The target is the CopG domain protein DNA-binding domain protein from Halothiobacillus.

Target sequence: MTGIDTSELKHVSLRLSPLGERILRQYTARRGDVARVVDTALQFILQDDRAYQLTLFPRDHSGDIDLFTTSVRLRAQQHQEVTKLCQHLGVSLSVFIEAALIEADARGRLITTRNRI

Starting binder sequence: MSYKILTLFKDEDGNLFLYEFEVTDDSIELINIGSDGDARPSKEAIDAVAERAFELYRQYYLN

Structure prediction before any mutation:
Amino acid sequence: MTGIDTSELKHVSLRLSPLGERILRQYTARRGDVARVVDTALQFILQDDRAYQLTLFPRDHSGDIDLFTTSVRLRAQQHQEVTKLCQHLGVSLSVFIEAALIEADARGRLITTRNRI
Amino acid sequence: MSYKILTLFKDEDGNLFLYEFEVTDDSIELINIGSDGDARPSKEAIDAVAERAFELYRQYYLN
């Protein structure tokens, strides 16, 4: 059990595609689980001492996709690192985080919040 | 019809590459590779990155 969370948290509004929403729902039972699942995906992707591959599927900017909106609180250092990468890549935080969810799901790195599975 | 996807790859030495691919339902083609330094990926690395990217595309977007 972690002690005191002394990290500054940044509030982020996410807009996920139906694919991103499906993956998220696979691993969440409650609203509070969203932040944990996103954090797990980002920690897996952003490991400093390992090679990694992250594939991004940029969305059609014509606005034809129904998006699921949710929010999370990210640790400030993690938010800063992801923001720098998004600026470099030319993609939104939502697209980046969705890509991280997809990759973590594909690699079997996400964990269910329940103990039954 | 074809789609552009982007793949960020960090190698074991910390070199960061941005791959641009064009994908169809049965193919993937490398369009461009950007790098934040002077390192160049090997042919084996390029092929591995492309194979993984195409696998994800098929798994999550074609099926």

All structures and effects on binding described here are computed predictions, not laboratory measurements.

The first mutant carries R52D. In the binder's helix, R52 rests against target Q53 and forms a salt bridge with E103, while lying near the like-charged R107. Predicted binding is preserved, and the starting design remains the incumbent, the best design so far. D52 loses the bridge and only grazes Q53, but binder L56 gains contact with target F57 and I102. These changes, and relief from repulsion by R107, may offset the loss.

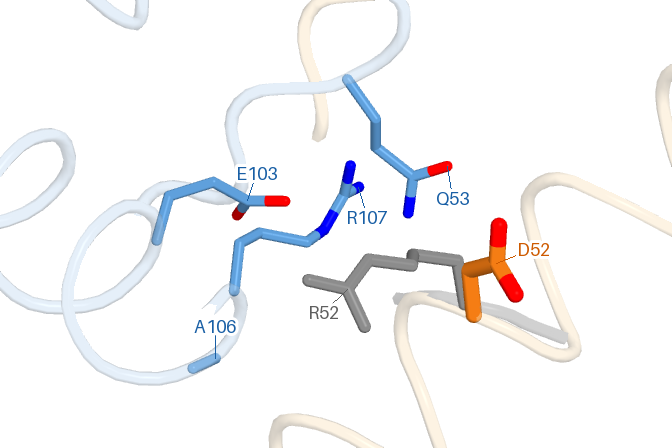
R52D beside target Q53, E103 and R107, with the old side chain gray, the new one orange and target residues blue. Here and below, any dashes link polar atoms that lie close in one sampled model; a bond that most other predictions lack is treated as absent in the text.

D11E and E12F alter the end of the binder's first strand and the following loop, where both old residues brush target A51. Predicted affinity is severely compromised, and the pair is dropped. No reliable bound arrangement emerges, which such light contacts do not explain.

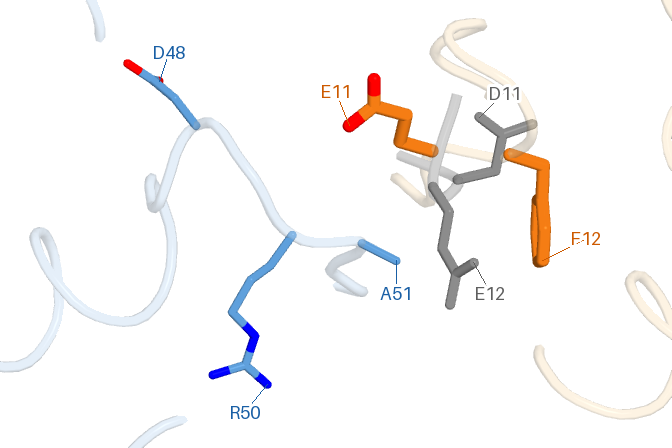
D11E and E12F, laid onto the incumbent's pose, near target D48, R50 and A51.

I5W, L8W and F9Y all lie in the first strand. I5 touches target F57, L8 touches Y52 and L89 while pairing its backbone with L54, and F9 lies against Y52 and Q53. The result is a far worse predicted binder, which is discarded. It finds no convincing placement, perhaps because the added bulk obstructs strand pairing.

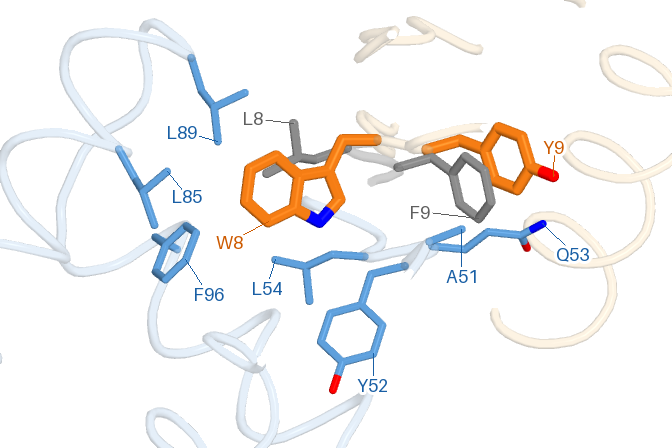
L8W and F9Y near target Y52, Q53, L54 and L89.

The next mutant combines L18I, in the second strand, with V49T, in the helix. L18 contacts target L89, and V49 meets Q53 through both packing and a backbone hydrogen bond. Modelled binding is about the same, so the incumbent stands. I18 also reaches H88 and the similarly shaped T49 keeps valine's contacts, while binder T7 loses its hydrogen bond to target T55.

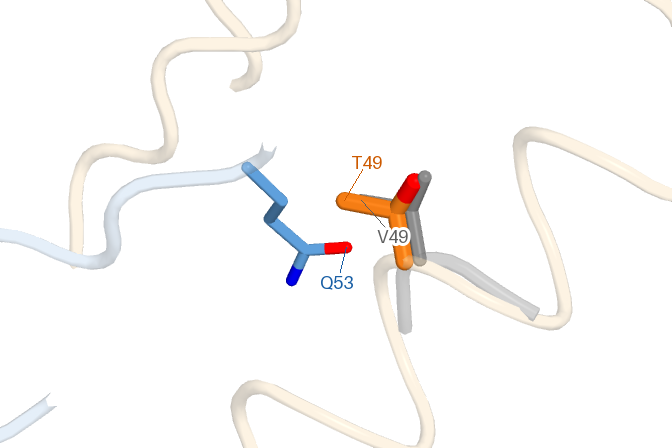
V49T beside target Q53.

I5A shrinks the binder residue against target F57, and L18F enlarges the one against L89. Predicted affinity improves, and this mutant becomes the incumbent. A5 still touches F57, and F18 spans H88 and L89. Binder L8, A53 and L56 gain contacts with target L85, T55 and I102, respectively. A closer overall fit is plausible, though neither substitution can take sole credit.

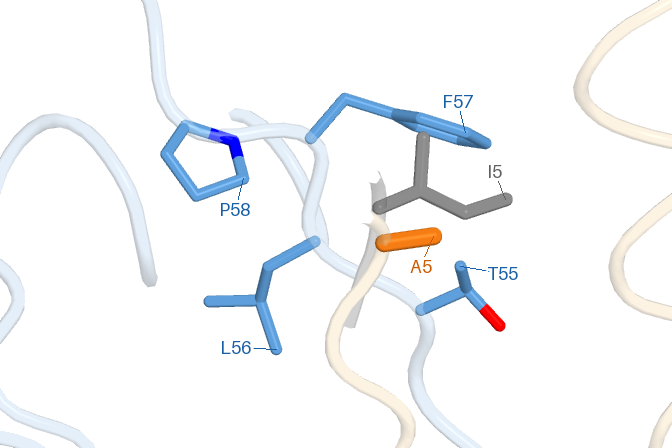
I5A near target T55, L56, F57 and P58.

L8V shortens a residue touching target Y52 and L85, and is paired with Y19F, at a second-strand position without lasting target contact. The prediction is a better binder, and both are carried forward. V8 retains the backbone pairing and fits against Y52 and L54, although binder F9 loosens from Y52 and Q53. Valine's preference for strands may help, as may an indirect effect of F19, which stays off the target.

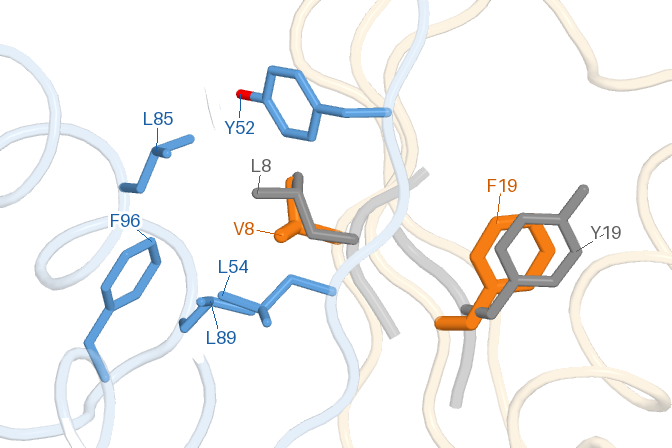
L8V and Y19F, with target Y52, L54, L85 and L89.

F18R, V23F and L56M come together. Binder F18 covers target L85, H88 and L89, V23 in the second strand skims F57, and L56 in the helix touches I102. Predicted binding is diminished, and the incumbent stays. F23 settles against F57 and M56 adds A106, but R18 keeps only L89, and binder V8 loses its packing. A charged side chain probably suits this largely nonpolar patch poorly.

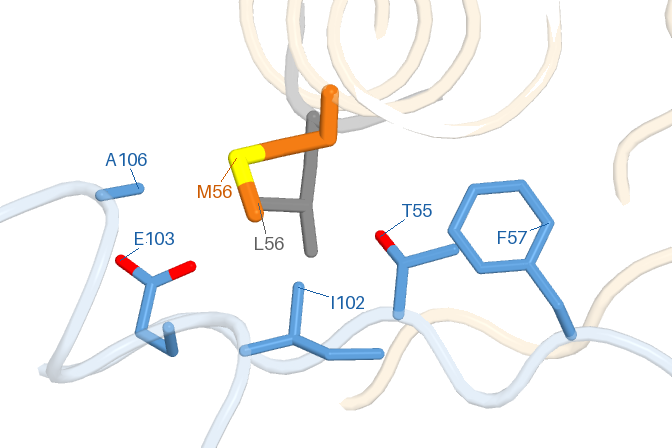
L56M near target F57, I102 and A106.

F9I replaces a binder ring lightly touching target Y52 and Q53, while F18M replaces the ring over L85, H88 and L89. Computed affinity falls sharply, and neither is kept. I9 contacts Q53, but M18 holds only L89, and binder V8 again loses its packing on target Y52 and L54. The ring at 18 may help seat the neighboring strand.

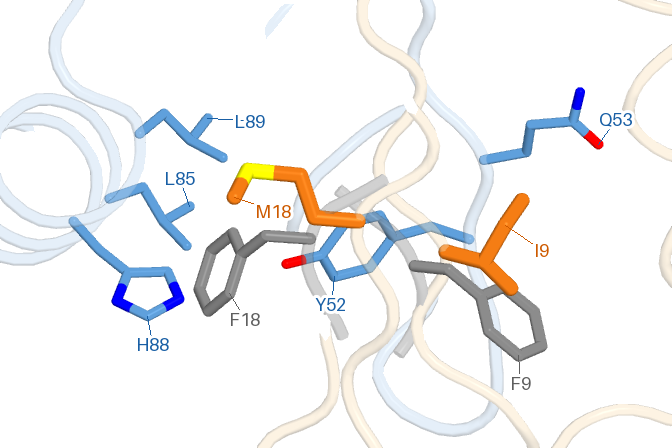
F9I and F18M with target Y52, Q53, L85, H88 and L89.

A5R, D11E and Y57H involve two binder residues that contact target F57, A5 and the helix's Y57, along with D11 at the fringe near A51. This is a much worse binder in the prediction and is set aside. No dependable complex forms. More polar neighbors may disfavor burial of F57, although D11E could also contribute.

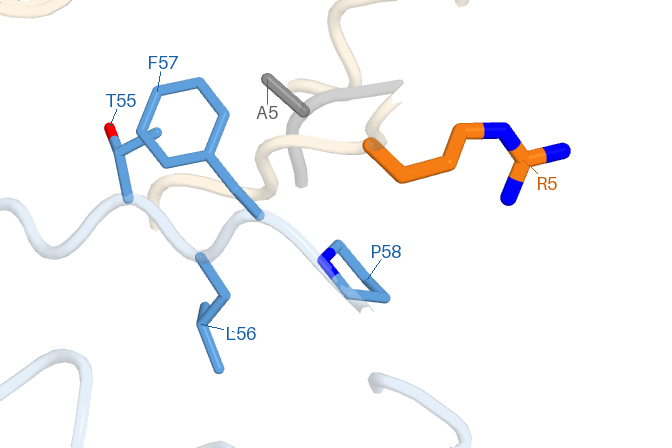
A5R, laid onto the incumbent's pose, near target T55, F57 and P58.

K10E changes a first-strand residue that lies against target Y52 and pairs with its backbone, and Y61R changes a helix residue touching L19 and F57. Modelled binding is greatly diminished, leaving the incumbent in place. The binder has no well-defined position on the target. Glutamate may be repelled by nearby target D48, and arginine may cover the hydrophobic surface less well than tyrosine.

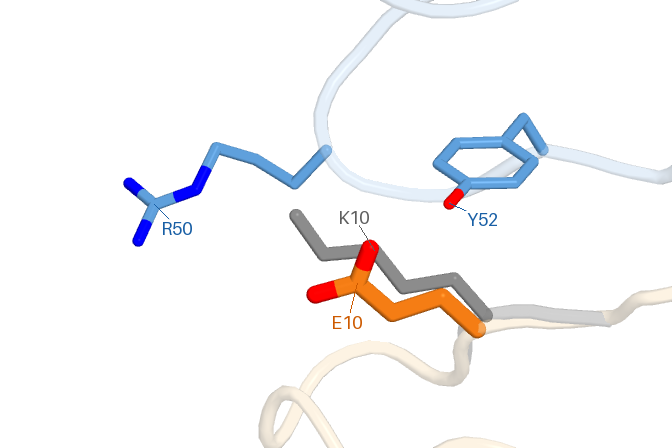
K10E, laid onto the incumbent's pose, beside target R50 and Y52.

G37S falls in a binder loop with no persistent target contact. Predicted affinity is essentially unaltered, and the substitution is not adopted. S37 also stays clear of the target, and the loop apparently accommodates a small side chain.

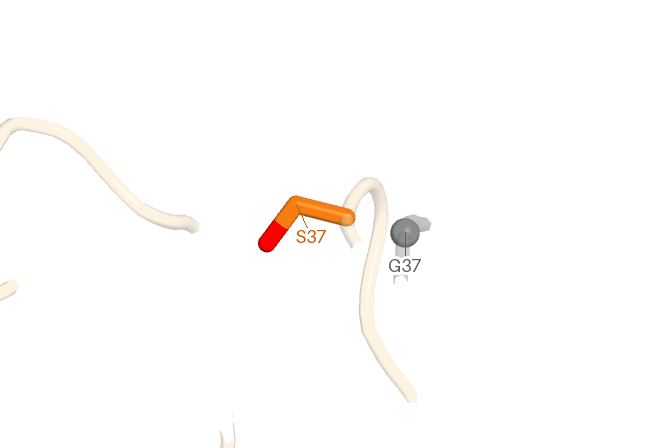
G37S, with no target residue close enough to be drawn.

T7L replaces a first-strand residue that touches target Q53 and hydrogen-bonds to T55. The mutant is predicted to be a far worse binder and is rejected. This substitution alone leaves no credible bound arrangement. Leucine lacks the hydroxyl, but that bond disappeared harmlessly with L18I and V49T, so threonine's compact, strand-favoring shape may matter as well.

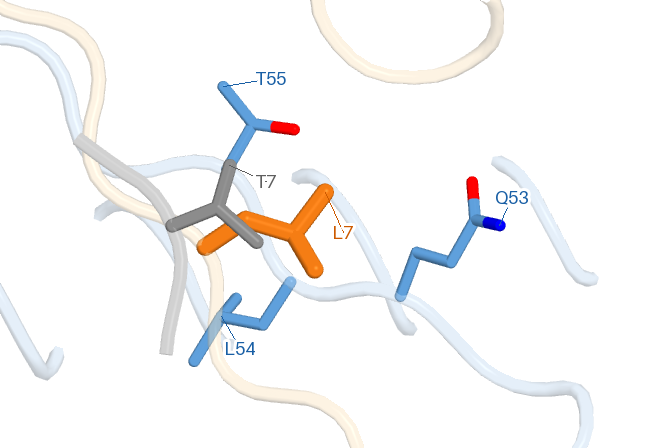
T7L beside target Q53, L54 and T55.

E12K, F21Q and I31R change a loop residue grazing target A51 and two residues, in the binder's second and third strands, that make no steady target contact. Predicted binding is enhanced, and all three enter the incumbent. The new side chains add no contacts of their own. Binder F9 and L56 gain packing on target Q53 and F57, respectively, while binder T7 and V49 release Q53. The contacts offer no clear explanation, though K12 may complement nearby target D49.

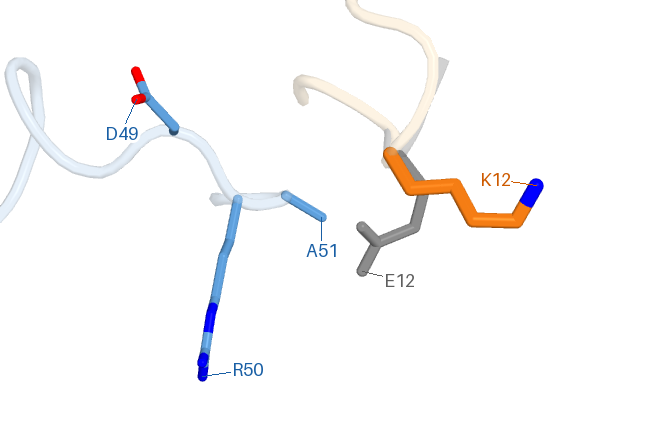
E12K near target D49, R50 and A51.

A5F, L6I and F9W return to the first strand. A5 touches target F57, L6 pairs with the backbone of L56 and lies against L56 and P58, and F9 touches Q53. Expected affinity is heavily compromised, and the incumbent holds. F5 adds T55 and W9 keeps Q53, but I6 retains only its backbone bond and binder V8 loses its packing. The altered shapes seem to spoil the strand's side-chain fit.

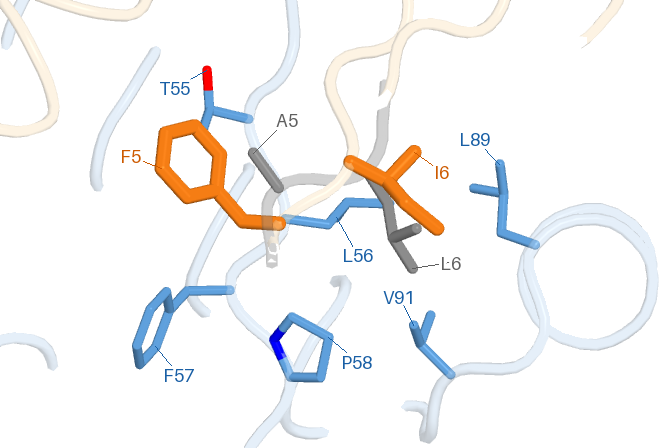
A5F and L6I with target T55, L56, F57 and P58.

L6F, F18W and Y61F alter the binder residues resting on target L56 and P58, on H88 and L89, and on L19 and F57, respectively. A far worse binder is predicted, and none is retained. F61 adds I102, but F6 loses packing on L56, W18 loses L89, and binder V8 slips from Y52 and L54. The larger side chains at 6 and 18 may crowd each other.

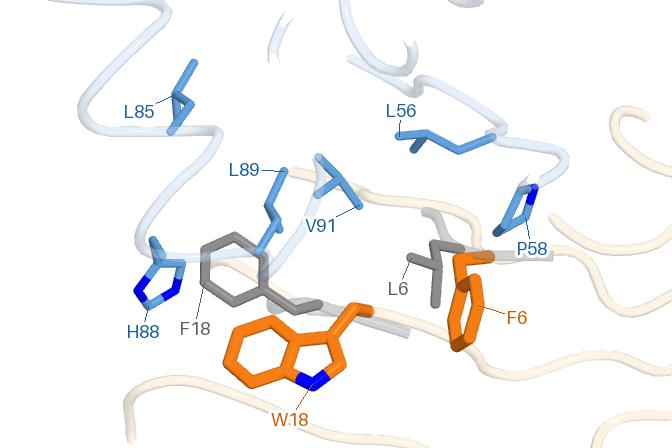
L6F and F18W near target L56, P58, H88 and L89.

F18M by itself replaces the binder ring against target H88 and L89. Predicted binding is strongly diminished, so F18 stays. M18 touches both residues, yet binder V8 loses Y52 and L54, and binder F9 loses Q53. This substitution could therefore account for the earlier decline with F9I. Phenylalanine's rigid shape appears to support the adjacent strand in a way that flexible methionine does not.

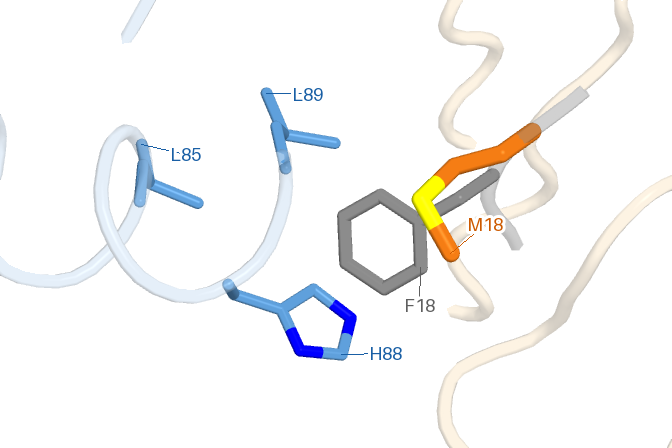
F18M beside target L85, H88 and L89.

L30V shortens a third-strand residue with no sustained target contact. Computed affinity improves, making this mutant the incumbent. V30 remains off the interface, but binder Y3 now reaches target F57 and binder F18 regains L85. The benefit is presumably indirect, through adjusted packing within the binder.

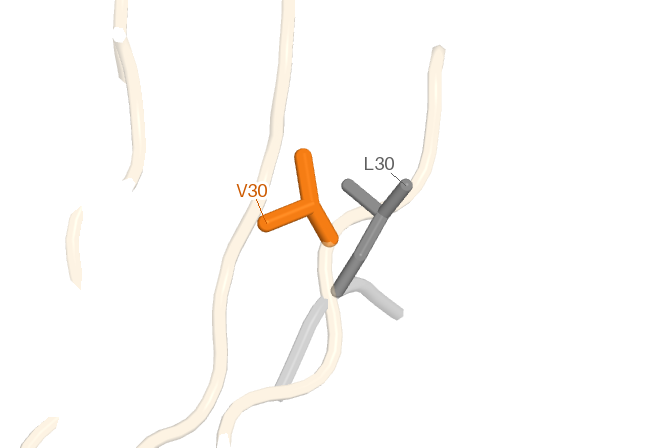
L30V, with no target residue near enough to be shown.

V8Q replaces the valine against target Y52 and L54. It comes with Y60L, replacing a helix tyrosine that covers target L19, I23, I102 and A106 and hydrogen-bonds to D105 and the A106 backbone. The prediction is a much worse binder, and both are abandoned. Q8 hydrogen-bonds to Y52 but loses packing on L54, while L60 trades all of tyrosine's contacts for F57. Losing that anchor and adding polarity at a hydrophobic site are both likely costs.

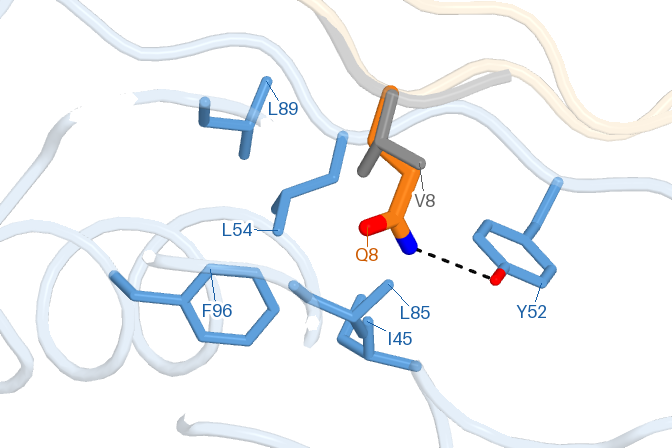
V8Q near target Y52, L54, L85 and L89.

L6F is combined with L16I and A48P. Binder L6 rests on target L56 and P58, L16 in the second strand skims Y52 and L85, and A48 in the helix makes a backbone hydrogen bond to Q53. Modelled binding is diminished, and the incumbent is retained. F6 extends to L89 and V91, and I16 settles on L85, but P48 loses the hydrogen bond and binder V8 loses packing on L54. Proline may distort the helix, and the added contacts evidently do not compensate.

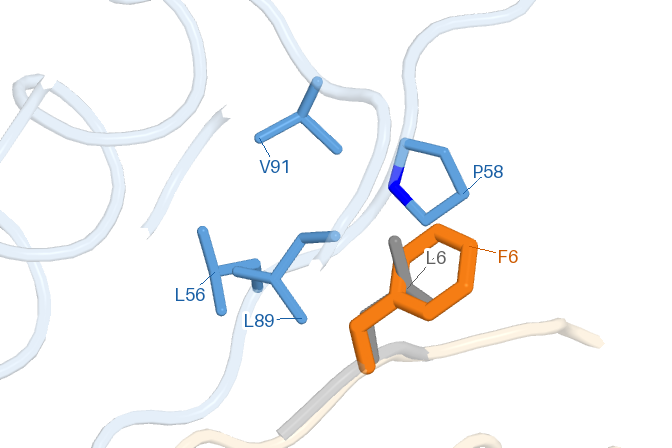
L6F with target L56, P58, L89 and V91.

The best design overall carries I5A, L8V, E12K, L18F, Y19F, F21Q, L30V and I31R. It is predicted to bind far better than the start, with a confidently modelled interface.

Final binder sequence: MSYKALTVFKDKDGNLFFFEQEVTDDSIEVRNIGSDGDARPSKEAIDAVAERAFELYRQYYLN

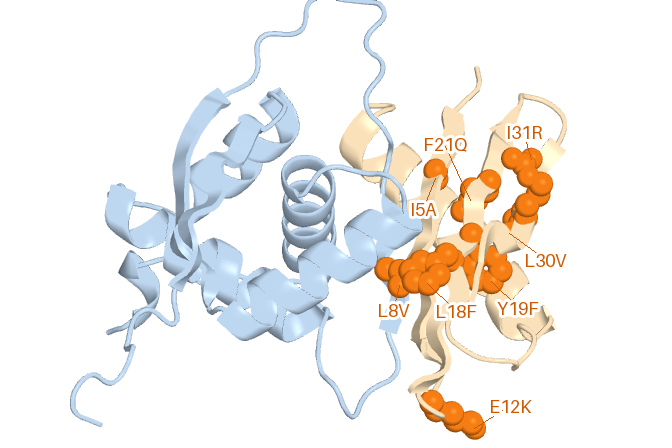
The final complex, with the target pale blue, the binder pale orange and side chains that differ from the start as orange spheres.

The predictions favor a binder strand whose residues 6, 8 and 10 pair with the backbone of target L56, Y52 and L54, the latter held by residue 8. Along it, they favor a small residue at 5, leucine at 6, threonine at 7 and compact, nonpolar valine at 8, with F9 against target Q53 and K10 against Y52. Beside this strand, phenylalanine at 18 suits target L85, H88 and L89. In the helix, Y60 supplies both a ring and a hydroxyl to the patch around target I102, D105 and A106, while binder Y3, L56, Y57 and Y61 surround target F57. The salt bridge from binder R52 appears dispensable, whereas residue 30 shows that positions off the interface can matter. The clearest substitutions to avoid are leucine at 7 and methionine at 18. Combined mutants also argue, less directly, against added bulk along the pairing strand, charged or polar residues on the hydrophobic patches, and proline at 48.